# Mutating a minibinder against a Bartonella phage related protein

Target, a phage related protein from Bartonella: MPSKIPWTRLDASEWMNEVSYLSPTEKCIYVMLWFQMLYTGEPLVSDLKALALYVGYPVKTFIKALDLLLLKNKMIILEDGRLWNLDVESELNESKEKSEAASKAANSRWHKKVKMTLII

Starting binder: DEVYINEKDFELAEKFAKSMRKINRIISSADSKESKKKALKEIEKLIEEFEDEVGSEEDPNIFYEFFLDELQDRKDDFLEEAEEAEEDD

This is the structural model for those sequences.
């Protein structure tokens, strides 16, 4: 299921700084995983063989890179074992907040039929 | 400085992964001196196809350069591995 966010803004200088300490292979794998999470809007199922195939690397290479990404806090593991990224979560939450704010503005004229206010 | 990530960037990422998968498959199959020479030419062709499909316009994507550099690095690593394998016997 594709994300409701077909595009997002990225500050190129800030991005480069945040990934500057990653090796080239780590950068490419990180970008691939980042795109997938952003595209689907959901954490990655921890099928390491499938993920390695998706990013285009041998499983051993992918696992080594993923371990380093976890160590460097570019990826996290959720309680259910799926892989996630907090920057992607922030991007998705910002998009949701903008949509919620737009809905609130529209509904200020429709007073009292409000189920669009999302929980914190 | 701002970069917009859109559907073309997702297509770029998928093209990269497809190219890298093909390259790694070719490398894993190349076990003789002659097959390694052929593999190198096939890898070079795949990199050219990647460049052609995503090509640089007026405003090159920073992800494109990362992906292209990694494909080239994998080719260079293979060349080094092929030279070492020939020296082993």
């Amino acid at each position: 299921m594709p994300s409701k966010i077909p595009w997002t803004r990225l500050d190129a200088s800030e991005w480069m700084n945040e990934v500057s300490y990653l090796s080239p292979t780590e950068k490419c794998i990180y970008v691939m995983l980042w795109f997938q999470m952003l595209y689907t809007g959901e954490p990655l199922v921890s099928d390491l063989k499938a993920l390695a195939l998706y990013v285009g690397y041998p499983v051993k290479t992918f696992i080594k890179a993923l371990d380093l990404l976890l160590l460097k806090n570019k990826m996290i593991i959720l309680e259910d074992g799926r892989l996630w990224n907090l920057d992607v979560e922030s991007e998705l939450n910002e998009s949701k907040e903008k949509s919620e704010a737009a809905s609130k503005a529209a509904n200020s004229r429709w007073h009292k039929k409000v189920k669009m206010t999302l929980i914190i | 400085d701002e970069v917009y990530i859109n559907e073309k960037d997702f297509e770029l990422a998928e093209k990269f992964a497809k190219s890298m998968r093909k390259i790694n498959r070719i490398i894993s199959s190349a076990d003789s001196k002659e097959s390694k020479k052929k593999a190198l030419k096939e890898i070079e062709k795949l990199i050219e196809e990647f460049e052609d499909e995503v090509g640089s316009e007026e405003d090159p994507n920073i992800f494109y350069e990362f992906f292209l550099d990694e494909l080239q690095d994998r080719k260079d690593d293979f060349l080094e591995e092929a030279e070492e394998a020939e020296e082993d016997d």

Every structure and effect described here was computed, and none rests on a binding measurement.

## 1. A13L+F66Q

This pair was predicted to weaken binding sharply relative to the starting design, the current lead. Binder A13 in helix 1 had sat against target M32 and F35, and F66 in helix 3 against target M16. The mutant could not be placed reliably. Crowding by leucine or lost hydrophobic contact with glutamine could each have been responsible.

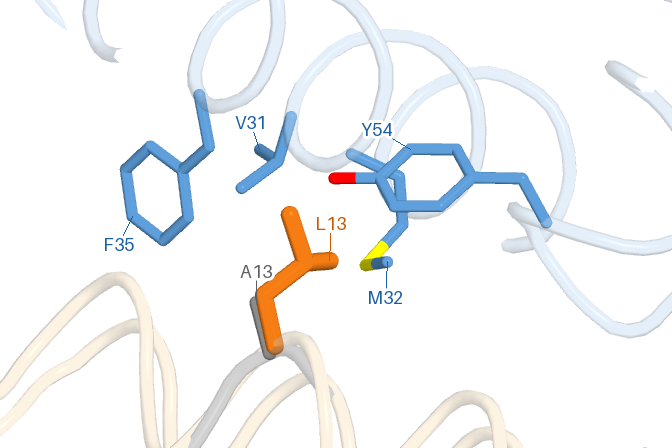
A13L overlaid on the earlier pose near target M32 and F35, with the old side chain gray, the new one orange and target residues blue. Here and below, any dashes link polar atoms that lie close in one sampled model; the text goes by what most predictions agree on, which may be fewer bonds.

## 2. F63I

Predicted affinity decreased with F63I. The binder's ring had nestled among target L10, W15, V31 and F35, whereas the isoleucine mutant had no trustworthy placement. A shorter, branched side chain probably could not span this hydrophobic patch.

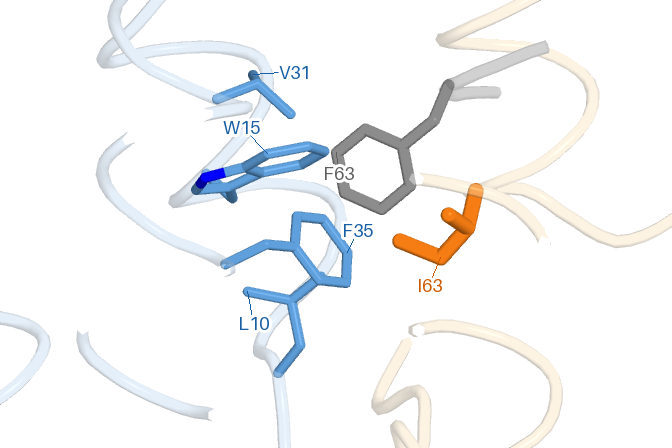
F63I with target L10, W15, V31 and F35.

## 3. E70G

E70G was expected to help greatly and became the current lead. In helix 3, the glutamate had hydrogen-bonded to target T25 and Y57 and leaned on C28; glycine only grazed that area. Binder F66 gained contact with target V19 and K27, and D73 with P24, although I5 lost target W34. Removing a partly buried charge may have let the helix settle, outweighing the lost hydrogen bonds.

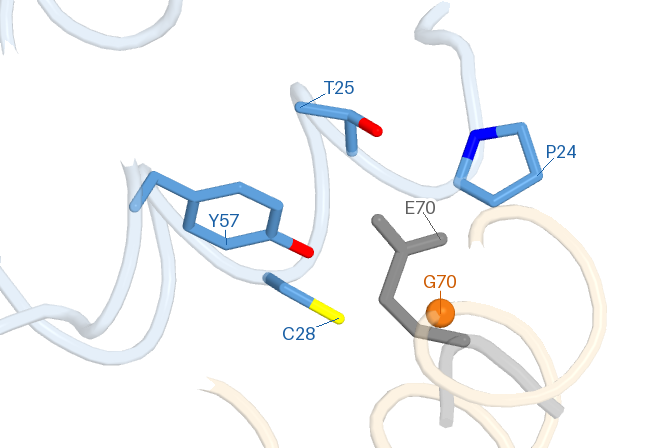
E70G with target P24, T25, C28 and Y57.

## 4. I62V+F67N

The predicted effect of I62V+F67N was strongly negative. In helix 3, I62 had rested on target M16, and F67 had covered target C28, V31 and M32. Valine merely brushed its surroundings, and asparagine hardly reached C28. Lost hydrophobic burial was the likely cause, though neither mutation was tested alone.

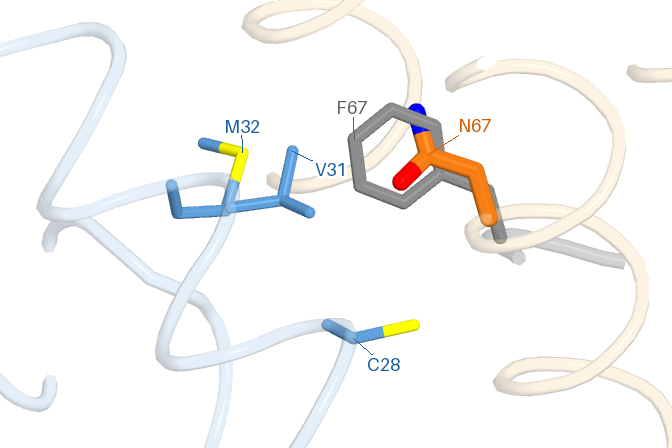
F67N with target C28, V31 and M32.

## 5. D1A

D1A left predicted affinity essentially unchanged and was not kept. The binder's first residue still hydrogen-bonded to target A12, a backbone interaction that needs no particular side chain. Binder F63 lost contact with target W15, and F66 with K27, at no evident cost.

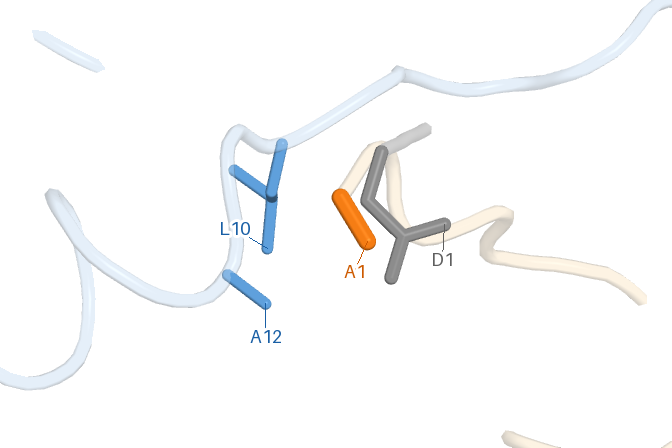
D1A with target L10 and A12.

## 6. I5T+M20Y

Together these were expected to hurt badly. I5 on the binder's strand had touched target F35, and M20 in helix 1 had lain along target G56 and Y57. No dependable complex emerged. Threonine may have been too polar, or tyrosine too bulky against the target's loop.

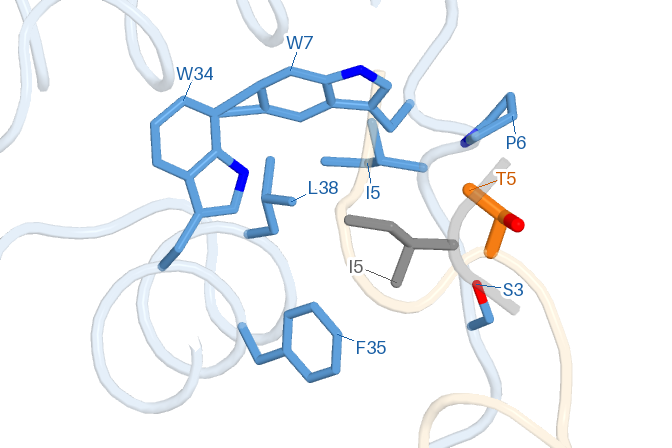
I5T overlaid on the earlier pose, near target W34, F35 and L38.

## 7. A17Y

A17Y was predicted to weaken binding. The helix 1 alanine had only skimmed target M32, Y54, V55 and G56. Tyrosine made contact with Y54, but binder R21 lost its hydrogen bond to the target's L53 backbone, suggesting that the large ring disturbed the neighboring fit.

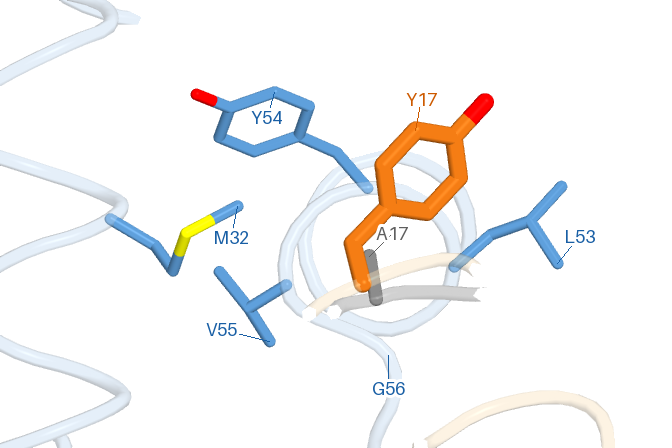
A17Y with target M32 and L53 through G56.

## 8. V3H

The predicted effect of V3H was neutral, so the current lead stayed. Valine had contacted target A12, while histidine showed a backbone hydrogen bond to target L10, and binder I5 regained target W34. Strand pairing may have mattered more here than side-chain identity.

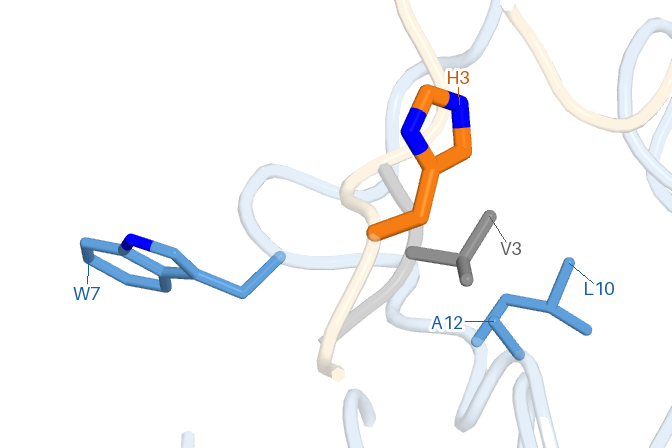
V3H with target W7, L10 and A12.

## 9. N24M

With N24M, predicted affinity fell. The helix 1 asparagine had hydrogen-bonded to the backbone of target G56 and touched P58. Methionine lay against Y57 and P58 but could not form that bond, and the added nonpolar contact apparently failed to compensate.

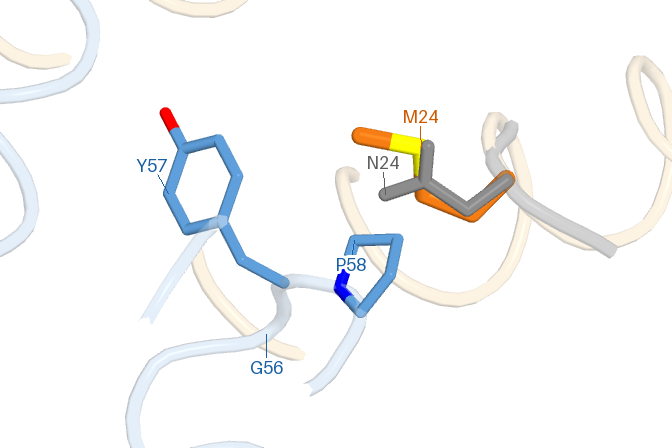
N24M with target G56, Y57 and P58.

## 10. F16W+F66Y

This combination was expected to hurt. Binder W16 met target C28, M32 and Y57, just as F16 had. Y66 preserved contacts with target W15, V19, K27 and V31 but lost M16. The extra bulk or polarity may have fitted poorly, though such similar contacts offered little explanation.

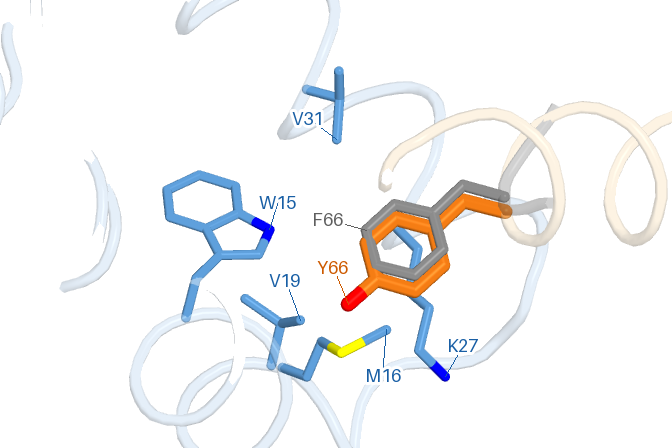
F66Y with target W15, M16, V19, K27 and V31.

## 11. E2M+I5L

Predicted binding held steady with E2M+I5L, and neither was adopted. Methionine extended binder position 2's reach from target R9 to L10 and D11. Leucine kept target F35, added T8 and W34, and formed a backbone hydrogen bond with T8, while binder V3 lost target A12. A longer list of contacts brought no net benefit.

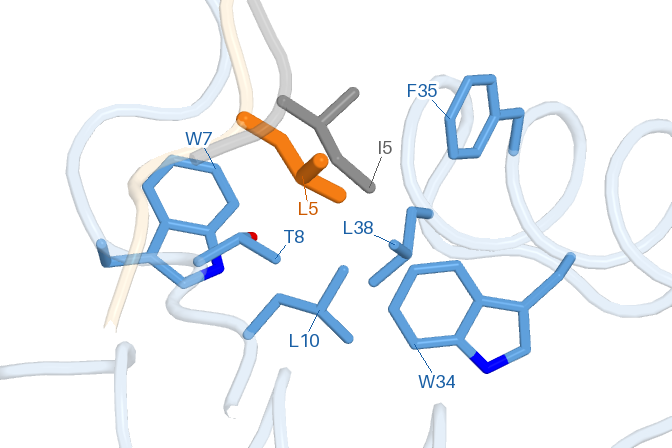
I5L with target T8, W34, F35 and L38.

## 12. F67I

F67I caused a large decrease in predicted affinity. Of target C28, V31 and M32, which the ring had covered, isoleucine retained only V31. Binder I5 picked up target L38, and E2 lost R9. As with asparagine in mutant 4, the replacement seemed too small; being hydrophobic was not enough.

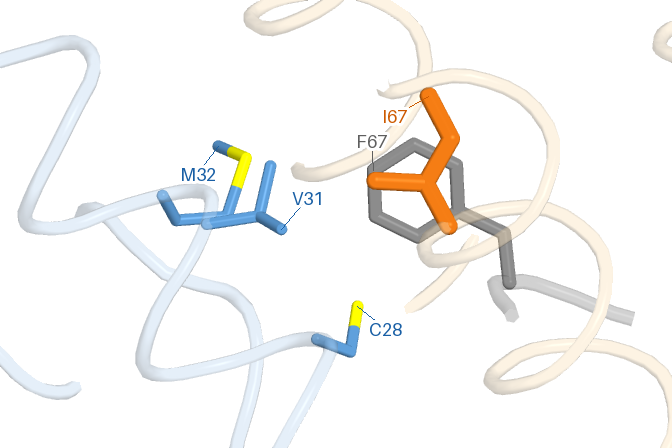
F67I with target C28, V31 and M32.

## 13. Y4W

Y4W was expected neither to help nor to hurt, and was set aside. On the binder's strand, tyrosine had touched target W7, and tryptophan spread onto T8 and R9 too. This site apparently accepted a larger ring without rewarding it.

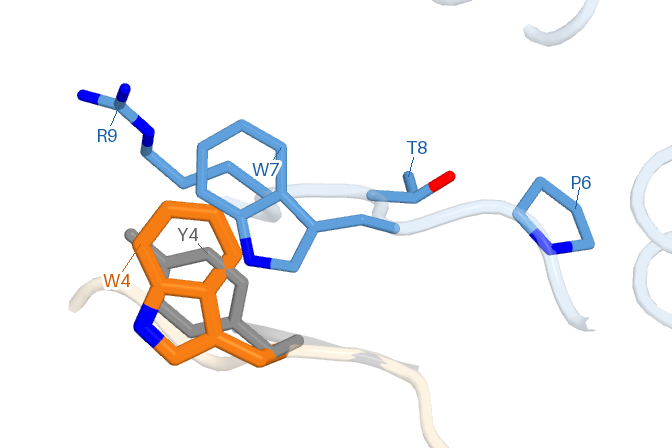
Y4W with target P6, W7, T8 and R9.

## 14. F63Y+D69N

These mutations made no appreciable difference to predicted affinity and were dropped. Binder Y63 held on to target V31 and F35 but lost W15, while position 69 remained at the fringe of target P24. Set beside F63I, this suggested that an aromatic ring was what position 63 needed.

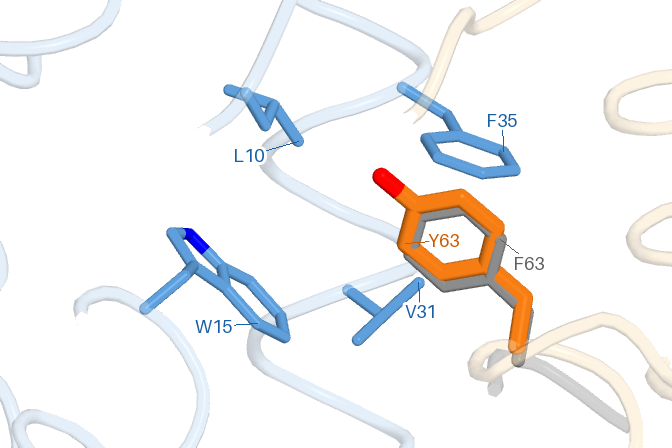
F63Y with target L10, W15, V31 and F35.

## 15. V3I+F16S

V3I+F16S was predicted to weaken binding substantially. Binder I3 kept target A12 and added contact and a backbone hydrogen bond with L10, while I5 regained W34. Serine, however, scarcely reached target C28, where F16 had bridged C28, M32 and Y57. Losing that ring was the likelier culprit, though it was not isolated.

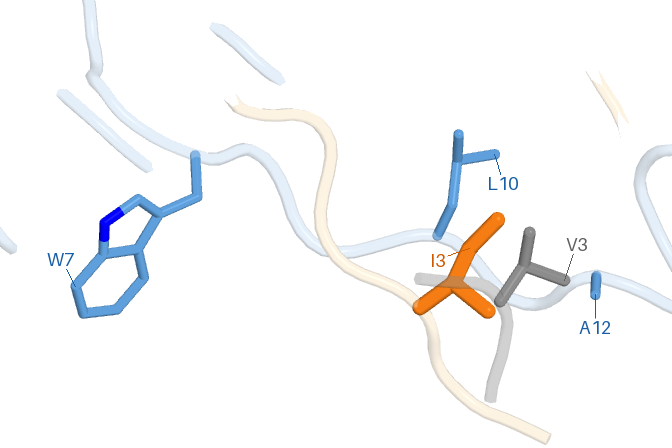
V3I with target W7, L10 and A12.

## 16. A17N+R21Q

The predicted effect was negligible, and the current lead stood. Binder N17 made new hydrogen bonds to the backbone of target L53 and Y54. Q21 kept arginine's bond to L53 but gave up its packing against L53 and G56. Elsewhere, binder F67 traded target C28 for F35, and R74 replaced N24 against target P58. Gains and losses may have canceled.

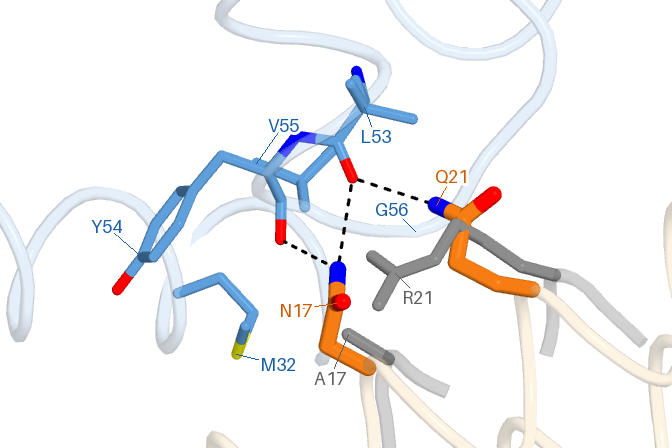
A17N+R21Q with target M32 and L53 through G56.

## 17. A13Y

Predicted affinity dropped steeply with A13Y. Tyrosine kept alanine's contacts with target M32 and F35 and hydrogen-bonded to Y54 and the M32 backbone. Binder R21 and F67 also gained interactions, but F16 lost target Y57, M20 lost G56, and V3 lost A12. The ring probably wedged helix 1 out of position, consistent with the crowding suspected for leucine in mutant 1.

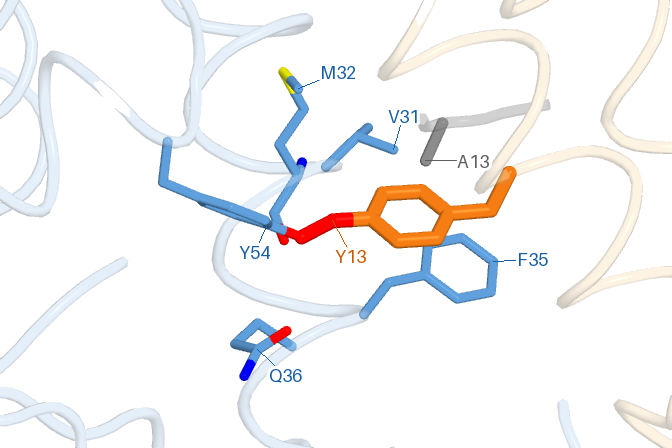
A13Y with target M32, F35 and Y54.

## 18. I5V+D9S

I5V+D9S was predicted to strengthen binding and became the current lead. Binder V5 kept target F35, added L10 and L38, and made a backbone hydrogen bond to T8. In helix 1, serine touched target F35 as aspartate had. Valine may have seated the strand better, or removing a charge beside F35 may have helped; their contributions could not be separated.

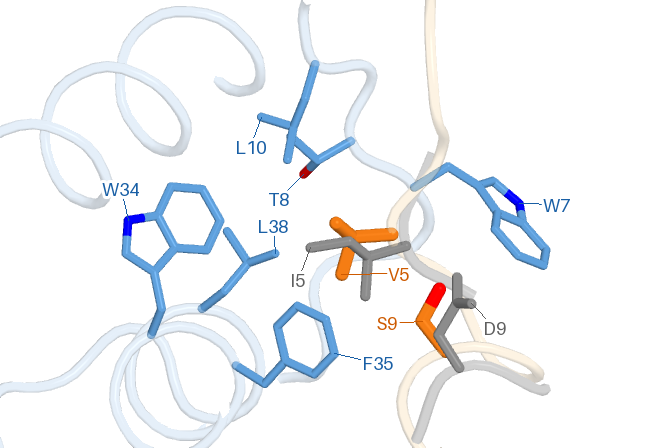
I5V+D9S with target T8, L10, F35 and L38.

## What the predictions favor

The best design carried I5V+D9S+E70G, with a confidently modelled interface and a large predicted improvement over the start.

Final binder: DEVYVNEKSFELAEKFAKSMRKINRIISSADSKESKKKALKEIEKLIEEFEDEVGSEEDPNIFYEFFLDGLQDRKDDFLEEAEEAEEDD

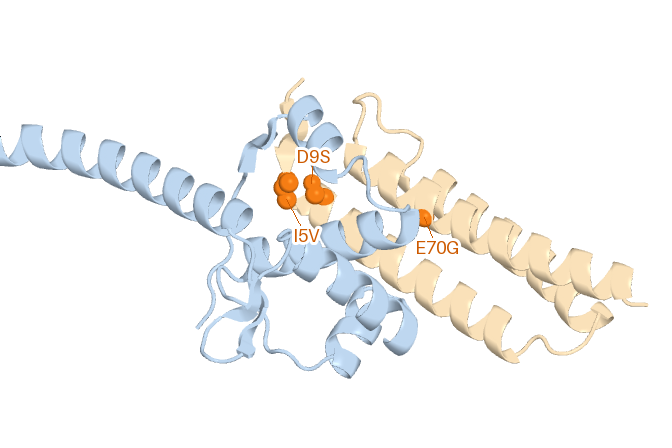
The final complex, with the target pale blue, the binder pale orange and side chains differing from the start as orange spheres.

The predictions favored binder aromatics over the target's hydrophobic helical surface: phenylalanine or tyrosine at 63 against V31 and F35, phenylalanine at 67 across C28, V31 and M32, and, on evidence from paired mutations only, phenylalanine at 16 and 66.

Small residues suited the close approaches: alanine at binder position 13, and glycine in place of glutamate at 70. Valine at 5 and serine at 9 were favored together beside target F35.

The binder's strand paired with target T8, L10 and A12 through its backbone and tolerated varied side chains at positions 1 to 4. The target's backbone at L53 and G56 favored hydrogen-bond donors at binder positions 21 and 24.

The changes to avoid were shrinking the core aromatics, putting bulky rings at 13 or 17, and trading N24's hydrogen bond for nonpolar contact.